Biochemist: The target is a DUF1722 domain-containing protein from Staphylococcaceae.

Its sequence is: MKGNKQAELLWAKYKYEVMWHSQKHYLAIREVLKQEVDINDIQTLIDDALVIKPTKGSILNTFDHLWGYFKKICEVDEKQQYLALKENFMNDEAAASVLIQFIQKLSVRYNVAYLLNSSLLFKFDK

The starting minibinder is: SAEEAKREIAELFTERYGKKKFARALAQFEAQYGTDIELADINWYEDAVQAEILFGPGADEDDDDQ

Computed backbone of the complex, before any changes:
Amino acid sequence: MKGNKQAELLWAKYKYEVMWHSQKHYLAIREVLKQEVDINDIQTLIDDALVIKPTKGSILNTFDHLWGYFKKICEVDEKQQYLALKENFMNDEAAASVLIQFIQKLSVRYNVAYLLNSSLLFKFDK
Amino acid sequence: SAEEAKREIAELFTERYGKKKFARALAQFEAQYGTDIELADINWYEDAVQAEILFGPGADEDDDDQ
Repeated sequence: MKGNKQAELLWAKYKYEVMWHSQKHYLAIREVLKQEVDINDIQTLIDDALVIKPTKGSILNTFDHLWGYFKKICEVDEKQQYLALKENFMNDEAAASVLIQFIQKLSVRYNVAYLLNSSLLFKFDK
Repeated sequence: SAEEAKREIAELFTERYGKKKFARALAQFEAQYGTDIELADINWYEDAVQAEILFGPGADEDDDDQ
């Protein structure tokens, strides 16, 4: 179980960056992890996913998914901001990085540690 | 349905992590998010419950499978 636990911890760190690039790869890796696996195979699958160019659809899917962590605990103005950012991104009026900044702010405010450790939140850091 | 999907997730996580760890993580999740999870949110639900198992309070107690 120790080897599979390490693969699961690796996946937990990268799963949302994988989803950002490809929902298909996100679902495929989740399915693979239902079995005992070599961590090197999981690393390879993650690396393959991260070279796929994100689309507007994959980015919106990821944003909606991560909103789940805040949907039932947020304030009214935070929900209004979520809806506005989603609309602005769909209309090319907000950059993808602004969506991540919003999730990062909420993760800090609500102390969602597993999101704060996600590779996605640092994707646009320099 | 959402209930069927939640039962499948419960079976998966009980088998993988043990009943005690799953029950603790699910209780922590439900205390924060409630029990009314829509089918559209089921992929997030699985991720969030798994995060409680791996990183939540009591994660270090994973060796006690009574």

Structural biologist: All structures and outcomes here are computed predictions, with no experimental confirmation.

Biochemist: What happens with Leu12 to Phe in the binder's first helix and Gln32 to Lys in its second?

Structural biologist: The design outperforms the start in silico and becomes the baseline. Phe12 rests against target Lys34 as leucine did, and position 32 still only grazes target Ile73. Binder Arg16 gains contact with target Lys34, while binder Tyr33 loses its hydrogen bond to target Tyr69. Neither edit can be credited alone.

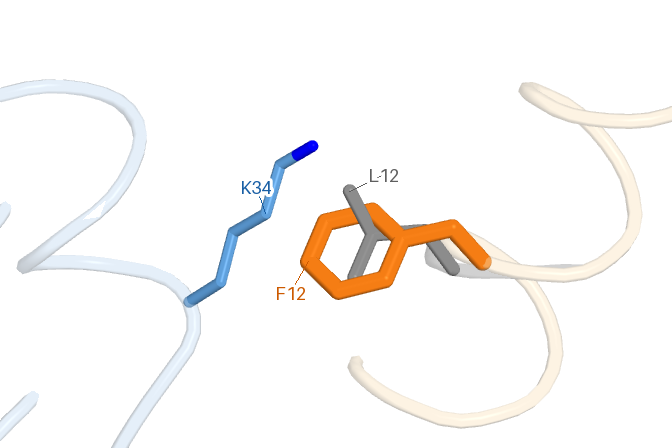
Leu12 to Phe beside target Lys34, with the old side chain gray, the new one orange and the target's residues blue. Throughout, dashed lines are the polar contacts of just the one model drawn; the text follows the consensus of the predictions, so the two can differ.

Biochemist: What about Arg16 to Phe in the first helix, with Asp47 to Tyr in the third?

Structural biologist: It comes out far behind in the prediction, with no reliable binding arrangement. In the baseline, Arg16 forms a salt bridge with target Glu8, while Asp47 pairs with target Lys15 and hydrogen-bonds to target Tyr16, Tyr26 and His65. Bulky, uncharged rings probably cannot replace that polar network.

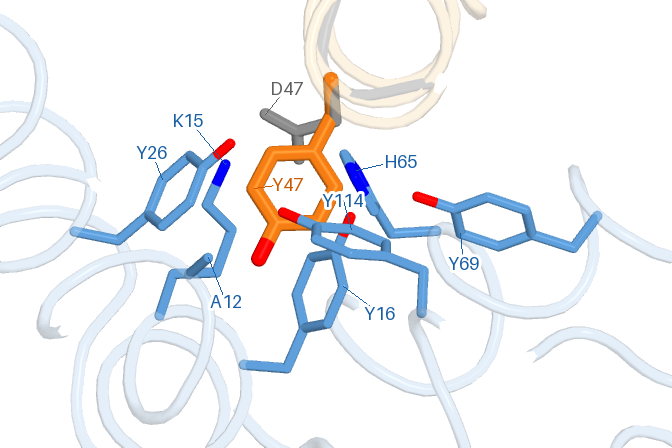
Asp47 to Tyr, laid onto the earlier design's pose, near target Lys15, Tyr16, Tyr26 and His65.

Biochemist: And Ile37 to Ala in the loop, with Asn43 to Asp in the third helix?

Structural biologist: The pair is predicted to weaken binding, so the baseline stays. Position 43 turns a hydrogen bond with target Arg30 into a salt bridge, while position 37 loses its light touch on target Lys72. A new charge pair does not guarantee a gain.

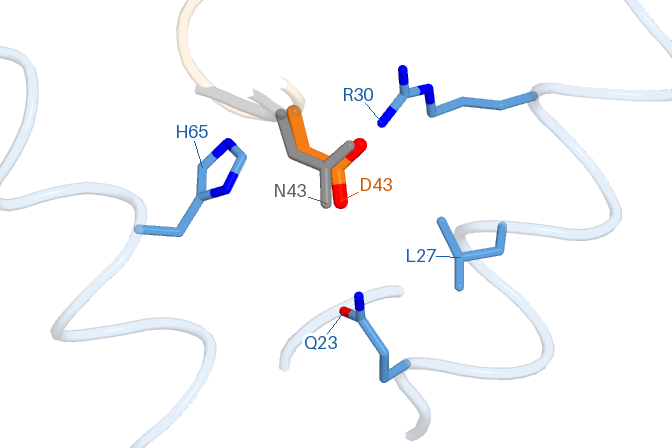
Asn43 to Asp near target Arg30 and His65.

Biochemist: How does Trp44 to Lys, in the third helix, fare?

Structural biologist: It underperforms badly in silico, and the binder cannot be placed with confidence. The tryptophan lies against target His65, Gly68 and Tyr69. A slender, charged lysine presumably cannot cover that surface as a broad ring does.

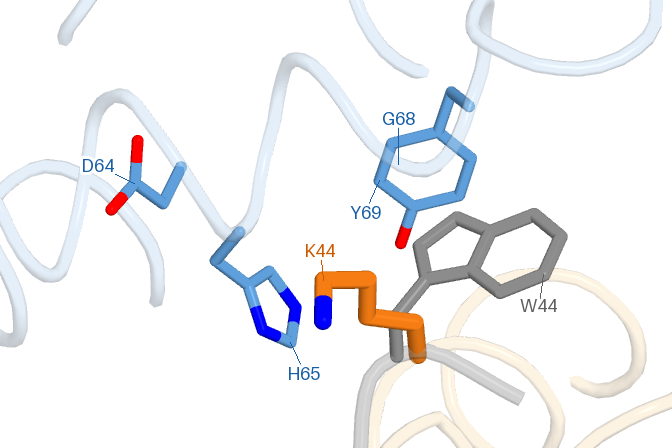
Trp44 to Lys near target His65, Gly68 and Tyr69.

Biochemist: What does Arg16 to Ile do?

Structural biologist: That design is predicted to bind worse. Isoleucine touches target Met1 but gives up the salt bridge to target Glu8 and hydrogen bonds to the target backbone at Leu33 and Lys34. A new bridge from binder Asp47 to target Arg30 apparently does not compensate.

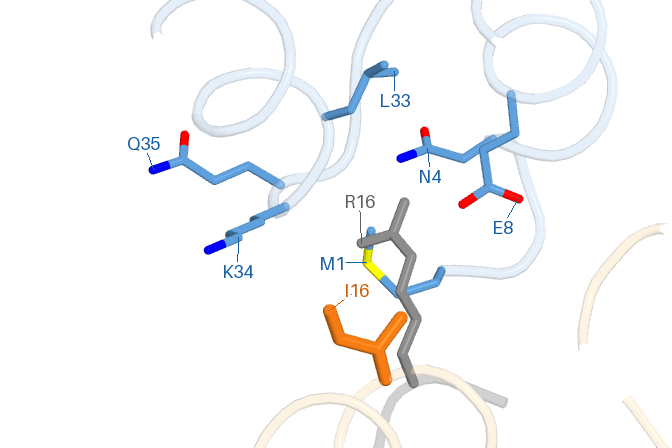
Arg16 to Ile near target Met1, Glu8, Leu33 and Lys34.

Biochemist: What about Phe12 to Glu?

Structural biologist: This edit is predicted to strengthen binding and joins the baseline. Glutamate keeps the packing against target Lys34 and adds a salt bridge to it. That charge pairing likely explains the gain, even though binder Arg16 loses its hydrogen bond to the same lysine's backbone.

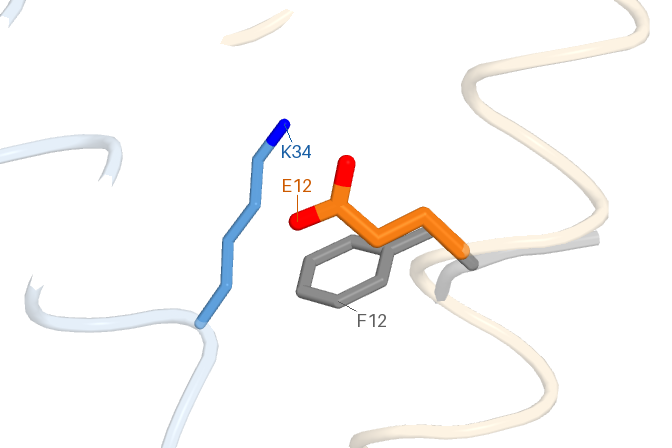
Phe12 to Glu beside target Lys34.

Biochemist: And Arg16 to Lys with Ile37 to Val?

Structural biologist: The design comes out behind in the prediction. Lys16 preserves the bonds to target Glu8 and Leu33 but no longer leans on target Lys34. Val37 brushes target Lys72 much as isoleucine did. The lost packing may matter, though either edit could be responsible.

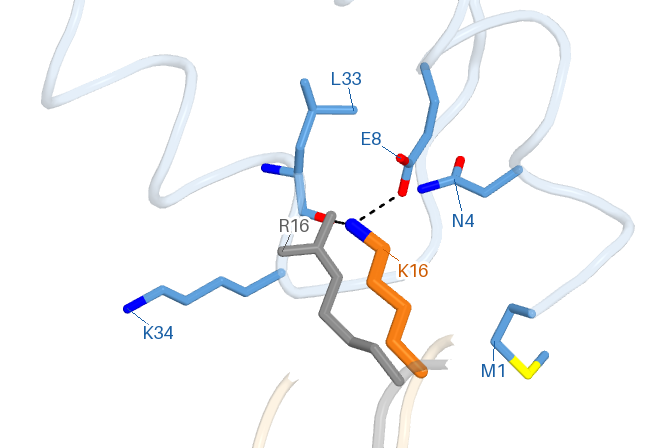
Arg16 to Lys near target Glu8, Leu33 and Lys34.

Biochemist: What comes of Trp44 to Gln?

Structural biologist: It is predicted to bind far worse, and no dependable complex emerges. Neutral glutamine fares poorly just as lysine did, which suggests that the problem is losing the large ring against target His65, Gly68 and Tyr69.

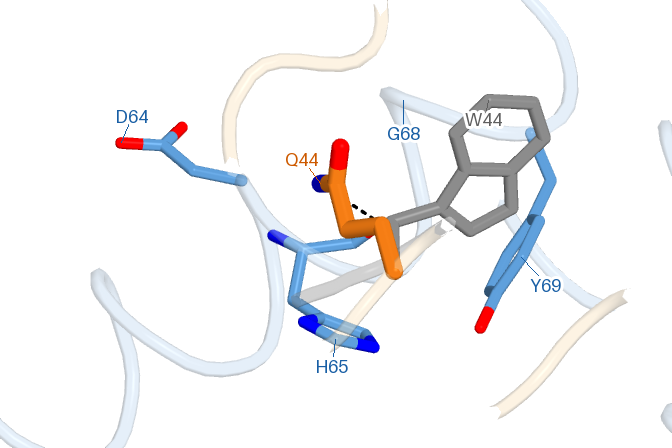
Trp44 to Gln near target His65, Gly68 and Tyr69.

Biochemist: How about Asp36 to Tyr in the loop, with Asp47 to Ile?

Structural biologist: This design underperforms by a wide margin in silico, leaving its placement uncertain. In the baseline, Asp36 hydrogen-bonds to target Lys72 through backbone, which tyrosine could in principle preserve. Isoleucine cannot reproduce Asp47's polar bonds, making it the likelier cause, though the edits are not separated.

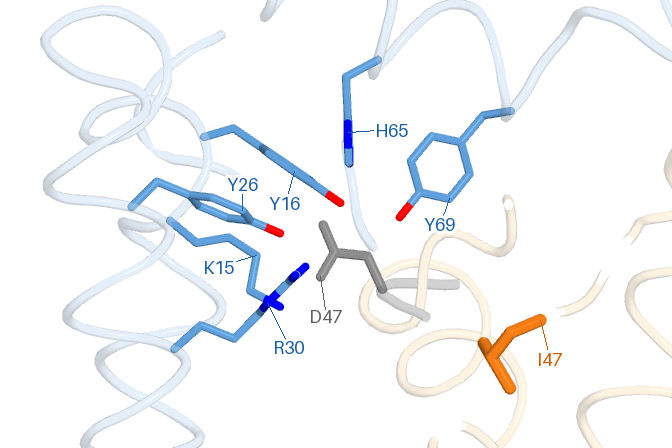
Asp47 to Ile, laid onto the earlier design's pose, near target Lys15, Tyr16, Tyr26 and His65.

Biochemist: What if Thr14 to Ser, in the first helix, accompanies Asn43 to Asp?

Structural biologist: Predicted binding is essentially unchanged, and neither edit is kept. Position 14 has no lasting target contact either way, and Asp43 again bridges to target Arg30. This hints that Ile37 to Ala was the costly edit when it accompanied Asp43.

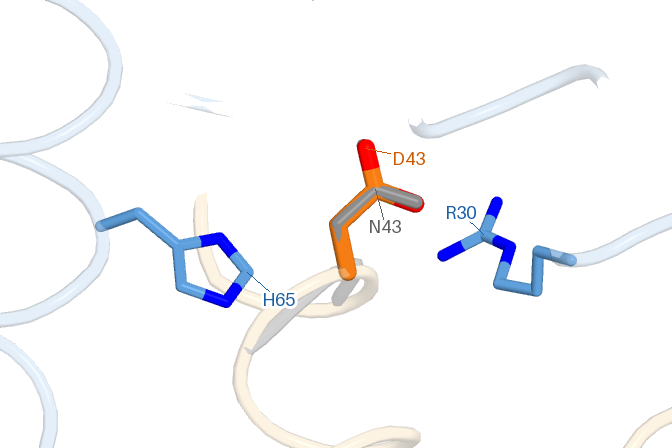
Asn43 to Asp beside target Arg30 and His65.

Biochemist: And Glu12 to Asn with Asp47 to Val?

Structural biologist: Together they are predicted to weaken binding sharply, with no trustworthy fit to the target. They remove the negative charges facing target Lys34 and Lys15, and valine's side chain cannot hydrogen-bond. Each design replacing Asp47 has fallen far behind, although always alongside another edit.

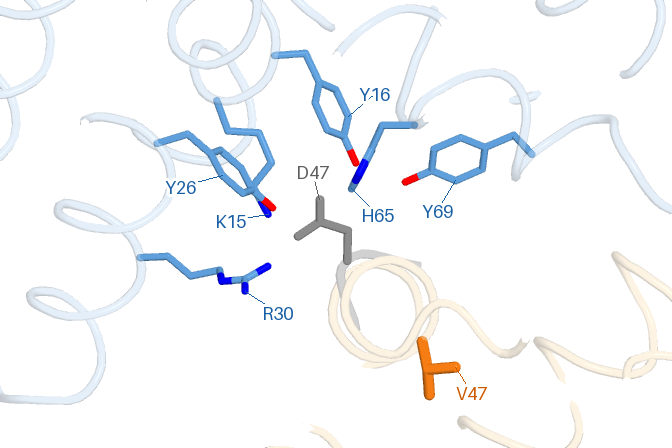
Asp47 to Val, laid onto the earlier design's pose, near target Lys15, Tyr16, Tyr26 and His65.

Biochemist: What about Tyr17 to Phe in the first helix and Ala48 to Gln in the third?

Structural biologist: The prediction puts this design far behind the baseline. Phe17 still sits against target Glu8 but lacks the hydroxyl that bonded to it, and binder Asn43 loses its hydrogen bond to target Arg30. Gln48 still meets target Tyr69, but may crowd a spot suited to alanine.

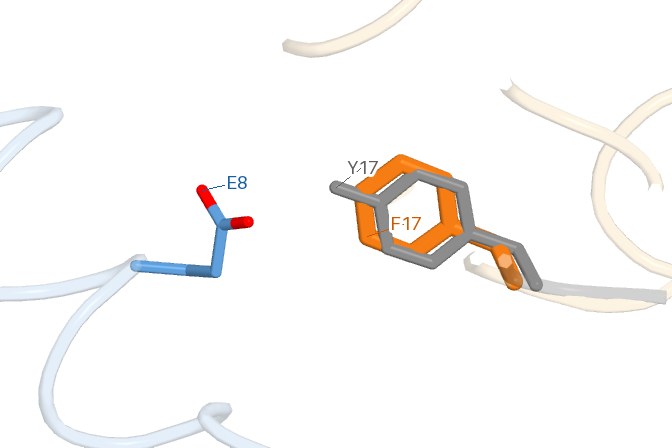
Tyr17 to Phe beside target Glu8.

Biochemist: How does Arg16 to Trp do?

Structural biologist: It underperforms in silico. Tryptophan hydrogen-bonds to target Glu8 and lies against target Gln35 and Glu36, but loses the salt bridge and the contacts with target Leu33 and Lys34. Arginine's combination of charge, reach and hydrogen bonding seems to suit this site better.

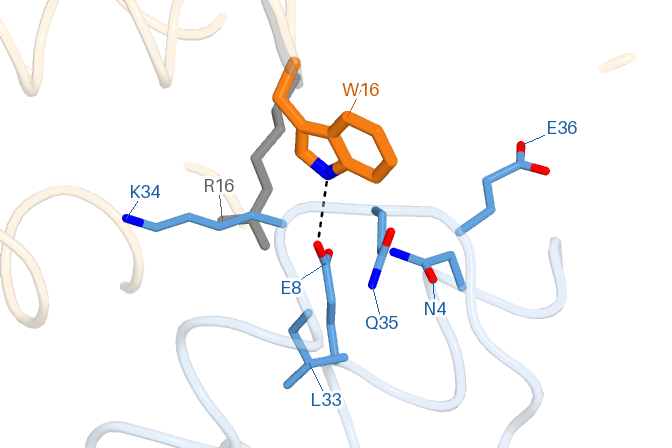
Arg16 to Trp near target Glu8, Gln35 and Glu36.

Biochemist: What happens with Gln50 to Glu and Glu52 to Leu, both in the third helix?

Structural biologist: The design comes out ahead in the prediction and becomes the baseline. Position 50 trades a hydrogen bond with target Lys15 for a salt bridge with target Arg30, while position 52 has no persistent contact before or after. Binder Glu38 gains a bridge to target Lys71 and binder Asp47 settles against target His65, though binder Tyr17 and Asn43 lose their hydrogen bonds. The added charge pairs plausibly help, but neither edit is isolated.

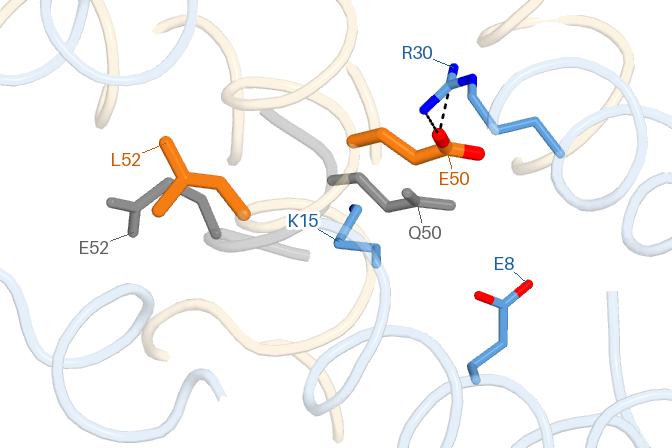
Gln50 to Glu and Glu52 to Leu, with target Glu8, Lys15 and Arg30.

Biochemist: And Asn43 to Ser with Glu46 to Asp, in that same helix?

Structural biologist: The design is about level in silico, so the baseline stands. The shorter Asp46 keeps the salt bridge to target Arg30, and position 43 only skims the target with either side chain.

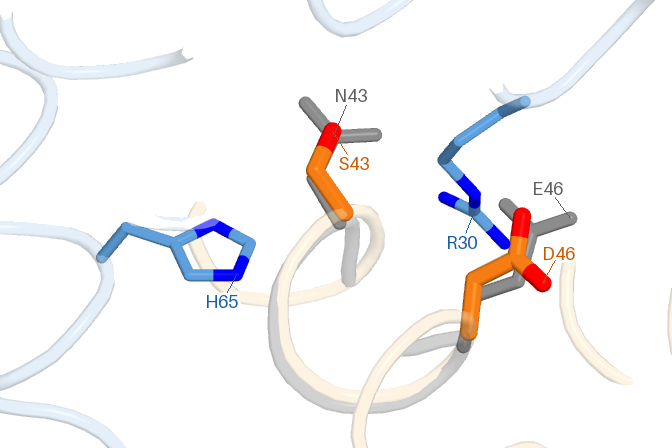
Glu46 to Asp and Asn43 to Ser near target Arg30 and His65.

Biochemist: What about Ala40 to Ser in the loop, with Glu46 to Tyr?

Structural biologist: Predicted binding hardly moves, and the edits are dropped. Position 40 has no stable contact, while Tyr46 replaces the bridge to target Arg30 with packing. Binder Tyr17 and Tyr33 regain hydrogen bonds as binder Glu38 and Asp47 lose contacts, so the changes may cancel.

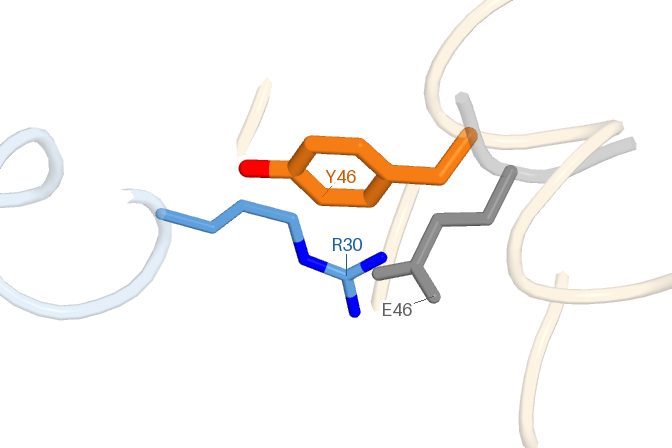
Glu46 to Tyr beside target Arg30.

Biochemist: How do Glu38 to Asp, in the loop, and Ala48 to Gln fare?

Structural biologist: The design is predicted to bind much worse, with no convincing placement. The shorter Asp38 may struggle to reach target Lys71. However, both designs containing Gln48 fall far behind, suggesting limited room against target Tyr69.

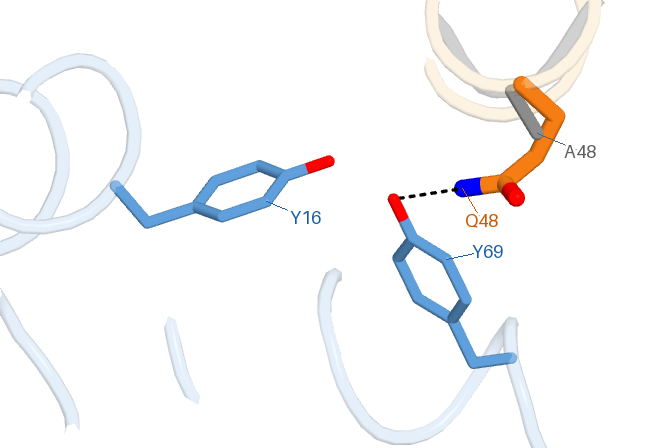
Ala48 to Gln near target Tyr16 and Tyr69.

Biochemist: And Phe13 to Leu in the first helix, with Ala51 to Met in the third?

Structural biologist: It roughly ties with the baseline in the prediction and is not adopted. Position 13 has no regular target contact. Met51 keeps alanine's contact with target Tyr114 and also reaches target Ala12 and Lys15. Binder Tyr17 and Tyr33 recover hydrogen bonds, but binder Glu12 and Glu38 lose their salt bridges, perhaps offsetting those gains.

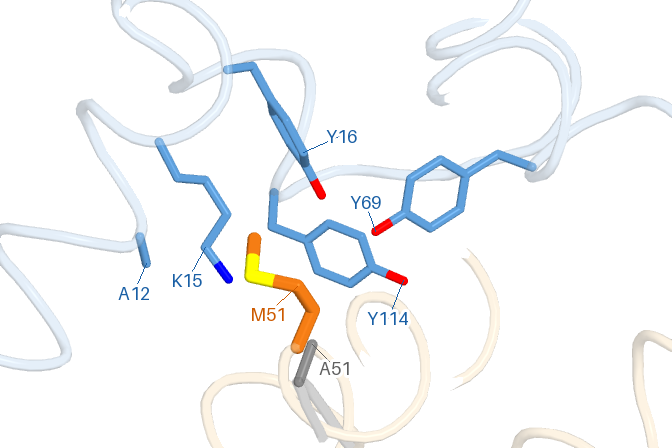
Ala51 to Met near target Ala12, Lys15 and Tyr114.

Biochemist: Which design is best overall?

Structural biologist: The one carrying Leu12 to Glu, Gln32 to Lys, Gln50 to Glu and Glu52 to Leu. It is predicted to bind far better than the start, with a confidently modelled interface.

Its sequence is: SAEEAKREIAEEFTERYGKKKFARALAQFEAKYGTDIELADINWYEDAVEALILFGPGADEDDDDQ

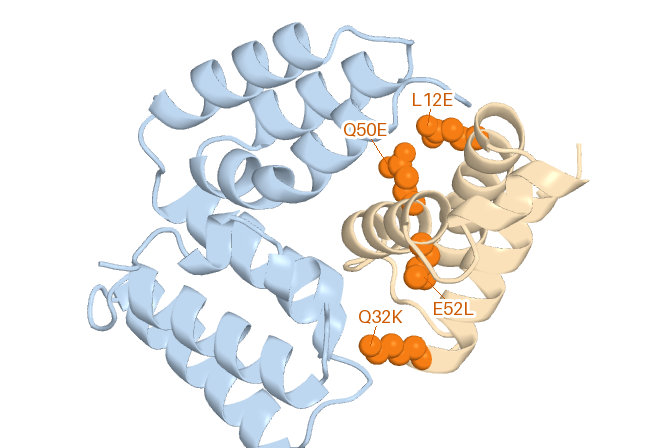
The whole final complex, with the target pale blue, the binder pale orange and side chains that differ from the start as orange spheres.

Biochemist: So what does this target want from a binder?

Structural biologist: The predictions favor a third helix with a broad aromatic ring at 44, against target His65, Gly68 and Tyr69, and aspartate at 47, among target Lys15, Tyr16, Arg30 and His65. Position 48 probably needs to stay small. Binder Phe55 adds packing around target Leu9, Ala12 and Tyr114, though no edit tests it.

Around that core, they favor arginine at 16 and acidic side chains facing the target's positive charges: binder Glu12 at target Lys34, binder Glu38 and Asp41 at target Lys71, and binder Glu50 at target Arg30. Binder positions 43, 46 and 51 appear more tolerant. The edits to avoid, by these predictions, put a flexible polar side chain at 44, an uncharged one at 47, a larger one at 48, or a substitute for arginine at 16.